# Replacements in a minibinder against a Trichoderma RNase III domain protein

The target was an RNase III domain-containing protein from Trichoderma, possibly a single domain of it. Its site was a mostly helical surface that mixed acidic side chains with aromatic and aliphatic patches.

Target sequence: MSNQTVQDILQYQFRTPKLLEEALRAPGTDPTTTRQSPRAHGNKGLAMIGDAVLRLAVVDDGIIDGKTTQSCHQMCVAEISNIALSKTLKKWEIGQFVKLHPGQKGVITTGTGASTAEALVGAVWIDSDRDFTTVHRVIHNLDIASEFLHNGNHLCGKAETAVAA

Starting binder, 80 residues: DKDEKKFKKAIKKLDKKDQKKVDKLLKRLKKSKGVSPKVLFKTFRKKLFRIVSNSKNKKKYSPKLLKKIIKLAEKIFKKR

Predicted structure:
């Protein structure tokens, strides 16, 4: 069934709930599929798309804000590396909604955490019909690249800093 | 519930469209399962700020009102 909690965290309602389900399926063997099935790879396909979209969003934020190319690279390392993305997934407590293969118990790996974060972004990209404004907002809703914005302003929307202060 | 009544009263000071969105948001997040009150609170705060920022009401709501709404929501999430 669709996961309304994940959709609320992303601030995005999936038109195709199966995309969200696919994004939350850990890489590995689905017991109902063969190795020749795309589902045998779990969320890896969506994660490849999400990786590309994340890099675009971070670099776009940086370049439009007047940052150097070196600064944009450094932000990608800091915000969208496997370690950083896994930490983001943990911060939002999305890991409990990930469907693990039967032999895996407990805490998801760094790799699975990262691929899940990327797959959620990839799923939004596809589901929104490649709407960059929408996926950019989802990325910022996860607090990715928030430190690029001076005075707390996001390029895709207003920051909440005035309330938090 | 005392905090829910206070919340309903506080959001009446919002535009009718904004009030409806914020009320619906609280109800939906109260039903959420599996996440801590901390995540629900962060989610509510971010969505409230987006609702207010996207409002067609060109006059900004006071920070005091928004802080009151946020604080009441936090209390409600901690109790569920």
């Amino acid at each position: 069934m669709s996961n309304q909690t994940v959709q609320d965290i992303l601030q995005y309602q999936f038109r195709t709930p199966k995309l969200l389900e696919e994004a939350l399926r850990a890489p590995g063997t689905d017991p109902t599929t063969t190795r020749q099935s795309p589902r045998a790879h779990g969320n890896k396909g969506l994660a490849m798309i999400g990786d590309a979209v994340l890099r675009l969003a971070v670099v776009d934020d940086g370049i439009i804000d007047g940052k150097t190319t070196q600064s944009c690279h450094q932000m990608c390392v800091a915000e969208i590396s496997n370690i950083a993305l896994s930490k983001t997934l943990k911060k939002w407590e999305i890991g409990q909604f990930v469907k693990l293969h039967p032999g895996q118990k407990g805490v998801i790996t760094t790799g699975t955490g990262a691929s899940t974060a990327e797959a959620l972004v990839g799923a939004v990209w596809i589901d929104s019909d490649r709407d960059f404004t929408t996926v950019h907002r989802v990325i910022h809703n996860l607090d990715i690249a928030s430190e690029f914005l001076h005075n707390g302003n996001h390029l895709c929307g207003k920051a909440e800093t005035a309330v938090a202060a | 519930d005392k905090d829910e009544k206070k919340f309903k009263k506080a959001i009446k000071k919002l535009d009718k469209k904004d009030q409806k969105k914020v009320d619906k948001l609280l109800k939906r997040l109260k039903k959420s399962k599996g996440v801590s009150p901390k995540v629900l609170f962060k989610t509510f705060r971010k969505k409230l700020f987006r609702i207010v920022s996207n409002s067609k009401n060109k006059k900004k709501y006071s920070p005091k009102l928004l802080k009151k709404i946020i604080k009441l929501a936090e209390k409600i999430f901690k109790k569920r």

All structures and effects here were predicted by computer, and none was confirmed by experiment. Each variant was built on the template, the best design up to that point, and compared with it. Replacements were always in the binder.

## The acidic patches and the Val163 surface

The combination p.Arg28Lys, p.Lys46His and p.Phe49Met scored far below the template. Binder Arg28 in helix 2 had formed a salt bridge with target Asp8. In helix 3, Lys46 had paired with target Asp143 and Glu160, while Phe49 covered target Ala159, Glu160 and Val163. The variant could not be placed reliably, so its contacts were unknown.

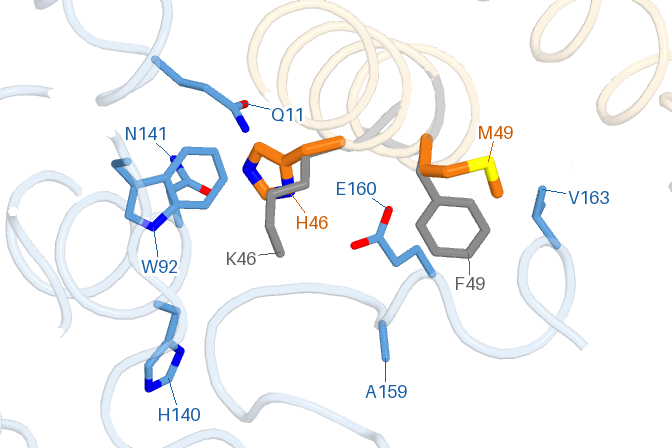
p.Lys46His and p.Phe49Met overlaid on the template pose, old side chains gray and new ones orange, with target Trp92, Glu160 and Val163 in blue. Here and below, any dashes link polar atoms that lie close in one sampled model; the description keeps to bonds found in a majority of the models.

In helix 4, p.Lys67Arg left predicted binding essentially unchanged. The lysine had grazed target Val163 and Ala165, whereas arginine settled against Val163. The closer contact brought no evident benefit, and the replacement was not kept.

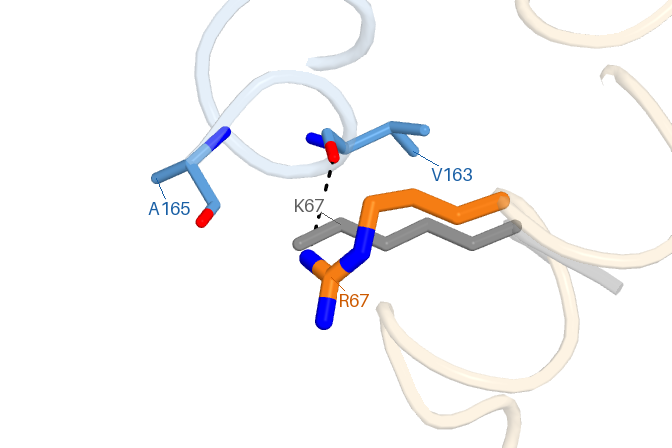
p.Lys67Arg beside target Val163 and Ala165.

A variant with p.Lys42Tyr, p.Arg50Tyr and p.Ile70Asn scored level with the template and was set aside. Binder Tyr42 lay against target Trp92, as lysine had. Binder Tyr50 exchanged a like-charge approach to target Arg137 for a hydrogen bond, while Asn70 gave up isoleucine's contact with target Val163. The binder shifted and lost its salt bridges to target Glu160, so gains and losses may have cancelled.

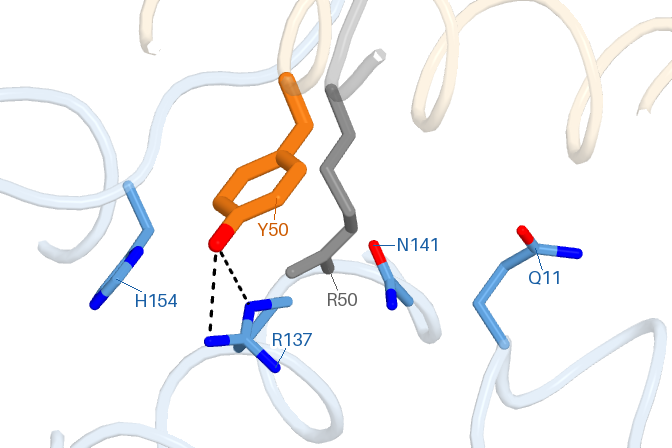
p.Arg50Tyr near target Gln11, Arg137 and Asn141.

## Helix 2 and target Asp8

Alone, p.Arg28Lys was predicted to diminish binding. Lysine kept the salt bridge to target Asp8 but lost contact with target Gln4, and binder Leu29 and Thr43 came away from Asp8. Positive charge therefore seemed insufficient, and arginine's broad guanidinium group may have helped seat this region.

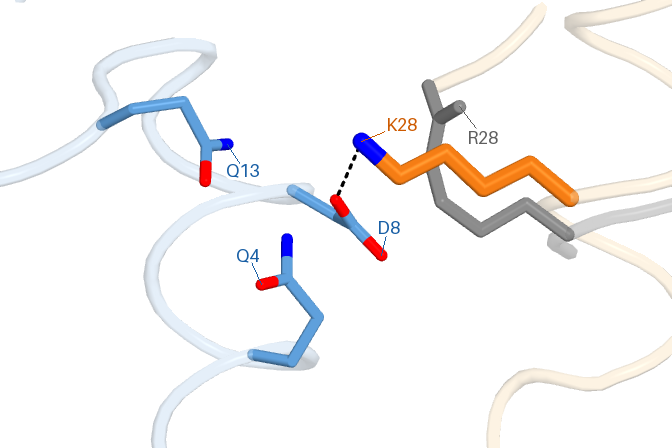
p.Arg28Lys with target Gln4 and Asp8.

Together, p.Leu29Arg, p.Ser32Asp and p.Leu66Phe gave a poorer predicted binder. Binder positions 29 and 66 lost their contacts with target Asp8 and Val163, respectively. In the binder's loop, Ser32 had hydrogen-bonded to target Thr5, whereas aspartate brought a negative charge close to target Asp8. Any of these could have contributed.

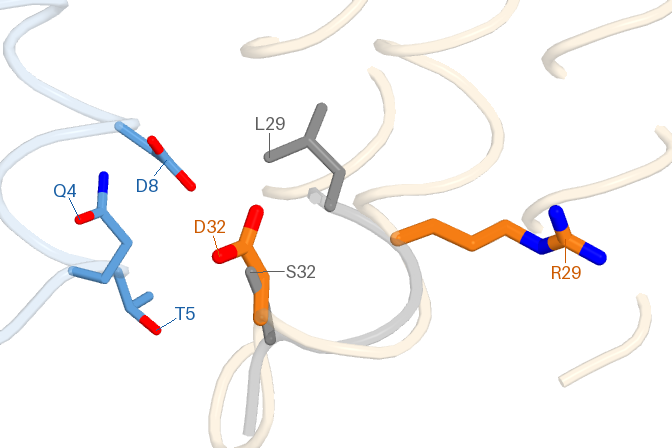
p.Ser32Asp and p.Leu29Arg near target Gln4, Thr5 and Asp8.

By itself, p.Leu29Arg scored below the template. Leucine had rested against target Asp8, and arginine formed no lasting contact despite its complementary charge. Binder Arg28 also stopped packing against target Gln4 and Asp8, which suggested that leucine helped position its neighbour.

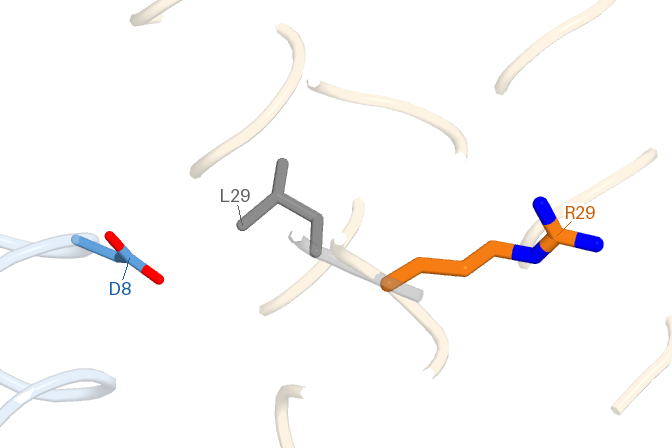
p.Leu29Arg with target Asp8.

## Around target Trp92 and Glu93

With p.Arg28Tyr, p.Val39His and p.Lys46Leu, the design was a much poorer predicted binder. The replacements removed the charges that had paired with target Asp8, Asp143 and Glu160. They also put a larger, polar ring where binder Val39 had nestled among target Ile9, Trp92 and Glu93. No dependable binding arrangement emerged, and the individual effects could not be separated.

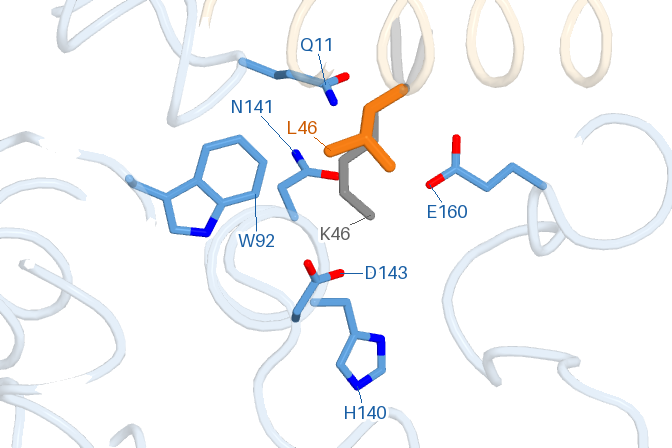
p.Lys46Leu overlaid on the template pose near target Trp92, Asp143 and Glu160.

The loop replacement p.Ser36Asn was predicted to diminish binding sharply. Serine had hydrogen-bonded to target Glu93 through both backbone and side chain. The variant's position on the target was uncertain, but asparagine's longer amide plausibly could not reproduce the geometry of the small hydroxyl.

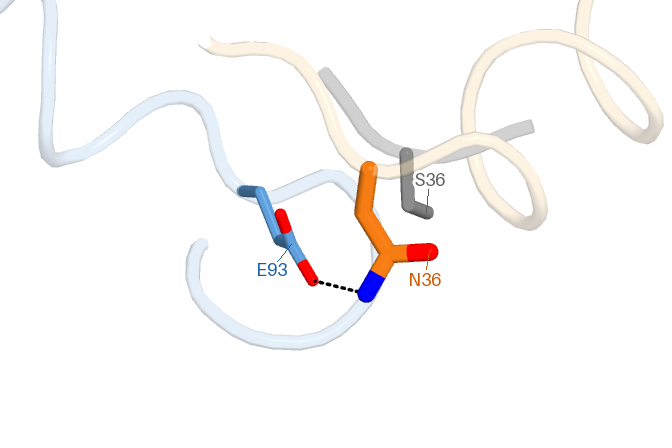
p.Ser36Asn with target Glu93.

In helix 3, p.Lys46Thr scored far below the template. Lysine had laid its aliphatic stem against target Trp92 and extended its amine to target Asp143 and Glu160. Short, neutral threonine only brushed target Gln11 and Asn141. Reach and charge both appeared to matter, consistent with the earlier variants carrying histidine or leucine here.

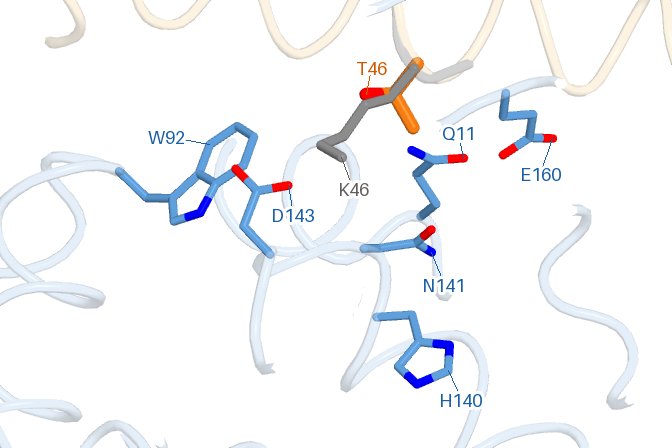
p.Lys46Thr among target Gln11, Trp92, Asn141, Asp143 and Glu160.

## Helix 4 and target Val163

Introducing p.Leu66Lys made a poorer predicted binder. Leucine's hydrophobic contact with target Val163 disappeared, binder Phe49 also left that valine, and the salt bridges to target Glu160 were lost. A charged side chain probably suited this nonpolar patch less well.

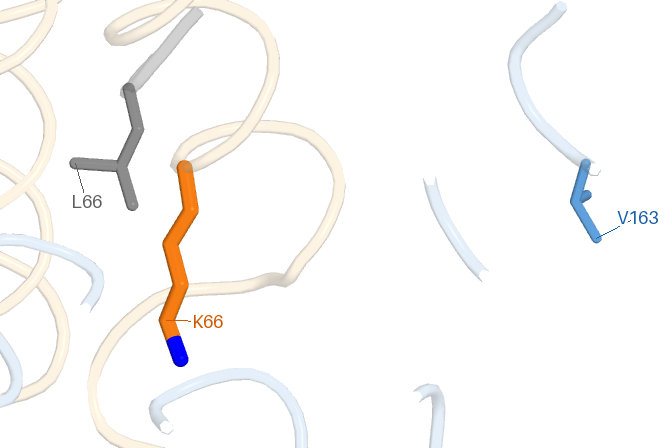
p.Leu66Lys with target Val163.

## The binder loop and its flanking helices

The replacement p.Gly34Arg was predicted to boost binding. Glycine had offered only a backbone hydrogen bond to target Gln96. Arginine preserved it, added a hydrogen bond to the Gln96 backbone and lay against target Phe97. These additions apparently outweighed the loss of the salt bridge from binder Arg45 to target Glu160. This variant became the template.

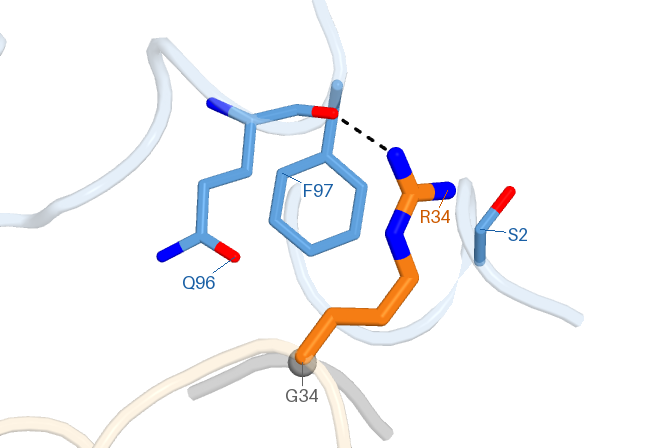
p.Gly34Arg beside target Gln96 and Phe97.

In helix 2, p.Lys27Ser scored about the same as the new template. Neither lysine nor serine engaged the target consistently, which fitted the lack of effect. Lysine was retained.

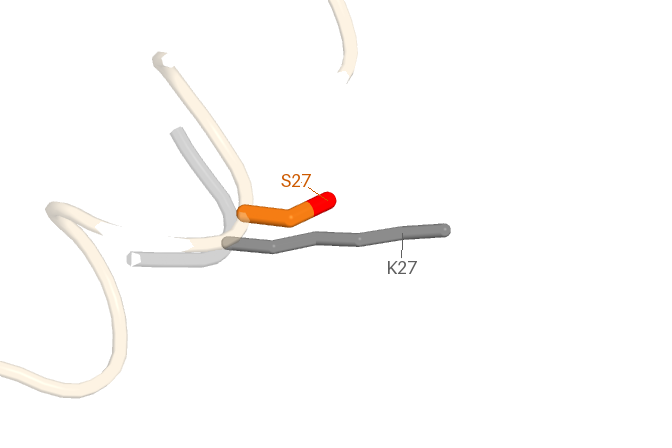
p.Lys27Ser, with no target residue near enough to be drawn.

With p.Val35Leu, the design scored below the template. Valine had sat against target Thr5 and Phe97, and leucine additionally reached target Ile9. However, binder Val39 lost its own contact with Ile9, and binder Ser32 lost its hydrogen bond to Thr5. The larger side chain may have crowded its neighbours.

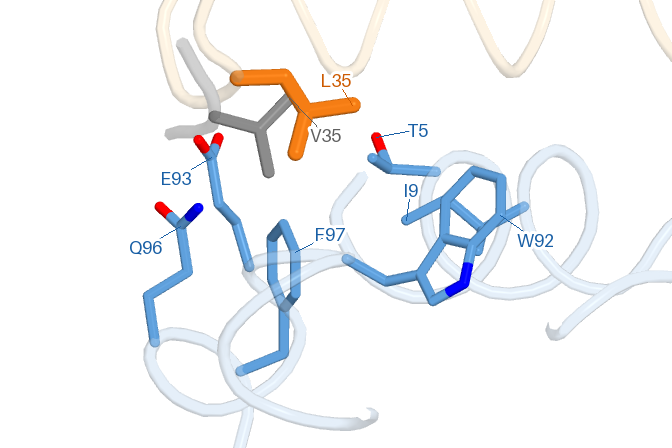
p.Val35Leu among target Thr5, Ile9 and Phe97.

Combining p.Arg28Ile, p.Ser32Glu and p.Phe49Met was predicted to diminish binding greatly. Binder Ile28 hardly reached target Gln4 or Asp8 and could form no salt bridge. Binder Glu32 still hydrogen-bonded to target Thr5, and Met49 touched target Ala159 and Val163, but binder Arg34 lost its backbone hydrogen bond to target Gln96. Removing Arg28 was a likely contributor, although its share was not isolated.

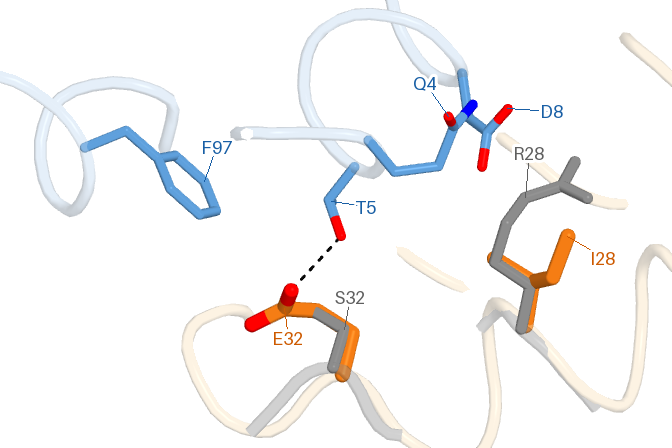
p.Ser32Glu and p.Arg28Ile near target Gln4, Thr5, Asp8 and Phe97.

## Helix 3 near target Gln11 and Arg137

The variant carrying p.Leu29Ala, p.Arg45Gly and p.Arg50Asn was a far poorer predicted binder. Alanine lost leucine's contact with target Asp8, and asparagine lost arginine's contacts with target Arg137 and the Gln11 backbone. Binder Arg45 had no stable partner in this template, but glycine may have loosened helix 3. Binder Lys46 also separated from target Trp92 and Asp143.

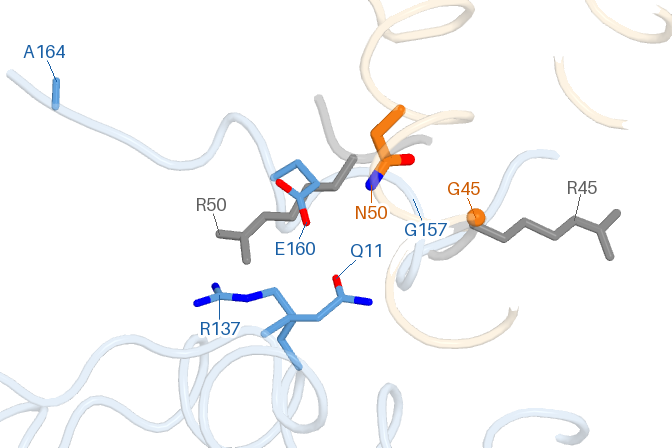
p.Arg50Asn and p.Arg45Gly with target Gln11, Arg137 and Glu160.

The set p.Val39His, p.Arg45Trp and p.Arg50Tyr scored far below the template, and no trustworthy complex was obtained. Tyrosine at binder position 50 had been tolerated in another combination, whereas both variants with His39 fared badly. This cast suspicion on histidine's fit against target Ile9, Trp92 and Glu93, without excluding an effect of the new tryptophan.

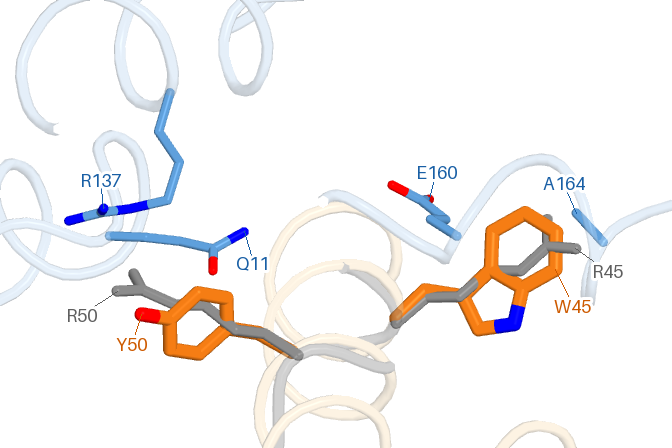
p.Arg50Tyr and p.Arg45Trp overlaid on the template pose near target Gln11, Arg137 and Glu160.

Together, p.Lys47Ala, p.Lys67Arg and p.Phe77Leu gave a better predicted binder, and all were kept. Binder Ala47 gave up lysine's salt bridge to target Asp8 and only skimmed target Gln11. Binder Arg67 gained contact with target Val163, although that replacement alone had been neutral on the earlier template. Binder position 77 had no persistent target contact before or after. The contacts did not explain the gain.

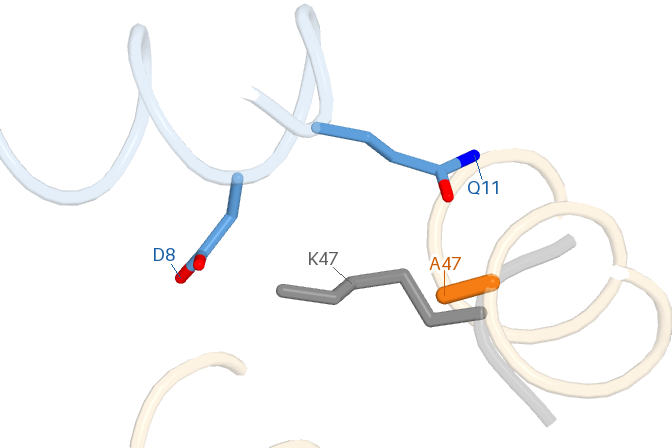
p.Lys47Ala beside target Asp8 and Gln11.

## The whole interface

The best design carried p.Gly34Arg, p.Lys47Ala, p.Lys67Arg and p.Phe77Leu. It scored far above the starting binder, and its interface was predicted with confidence.

Final sequence: DKDEKKFKKAIKKLDKKDQKKVDKLLKRLKKSKRVSPKVLFKTFRKALFRIVSNSKNKKKYSPKLLRKIIKLAEKILKKR

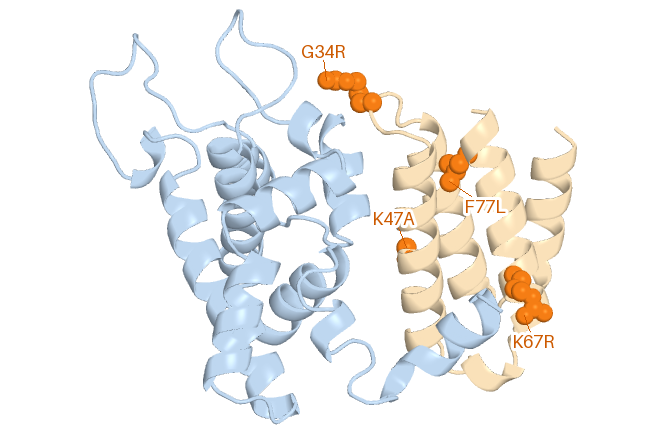
The final complex, with the target pale blue, the binder pale orange and side chains that differ from the start as orange spheres.

The predictions favored long, positive side chains at particular binder positions: arginine at 28 for target Gln4 and Asp8, lysine at 46 for target Trp92 and Asp143, and arginine at 34 for target Gln96 and Phe97. Nearby they favored compact residues, with binder Ser36 bonding to target Glu93 and binder Val35 and Val39 fitting the surface around target Thr5, Ile9, Trp92 and Phe97. Leucine was preferred at binder positions 29 and 66, against target Asp8 and Val163.

The predictions argued against enlarging binder positions 35 or 36, and possibly 39, and against replacing Arg28, shortening Lys46 or putting positive charge at 29 or 66. Not every salt bridge needed preserving, since those to target Glu160 and the one from binder Lys47 were absent from the best predicted binder.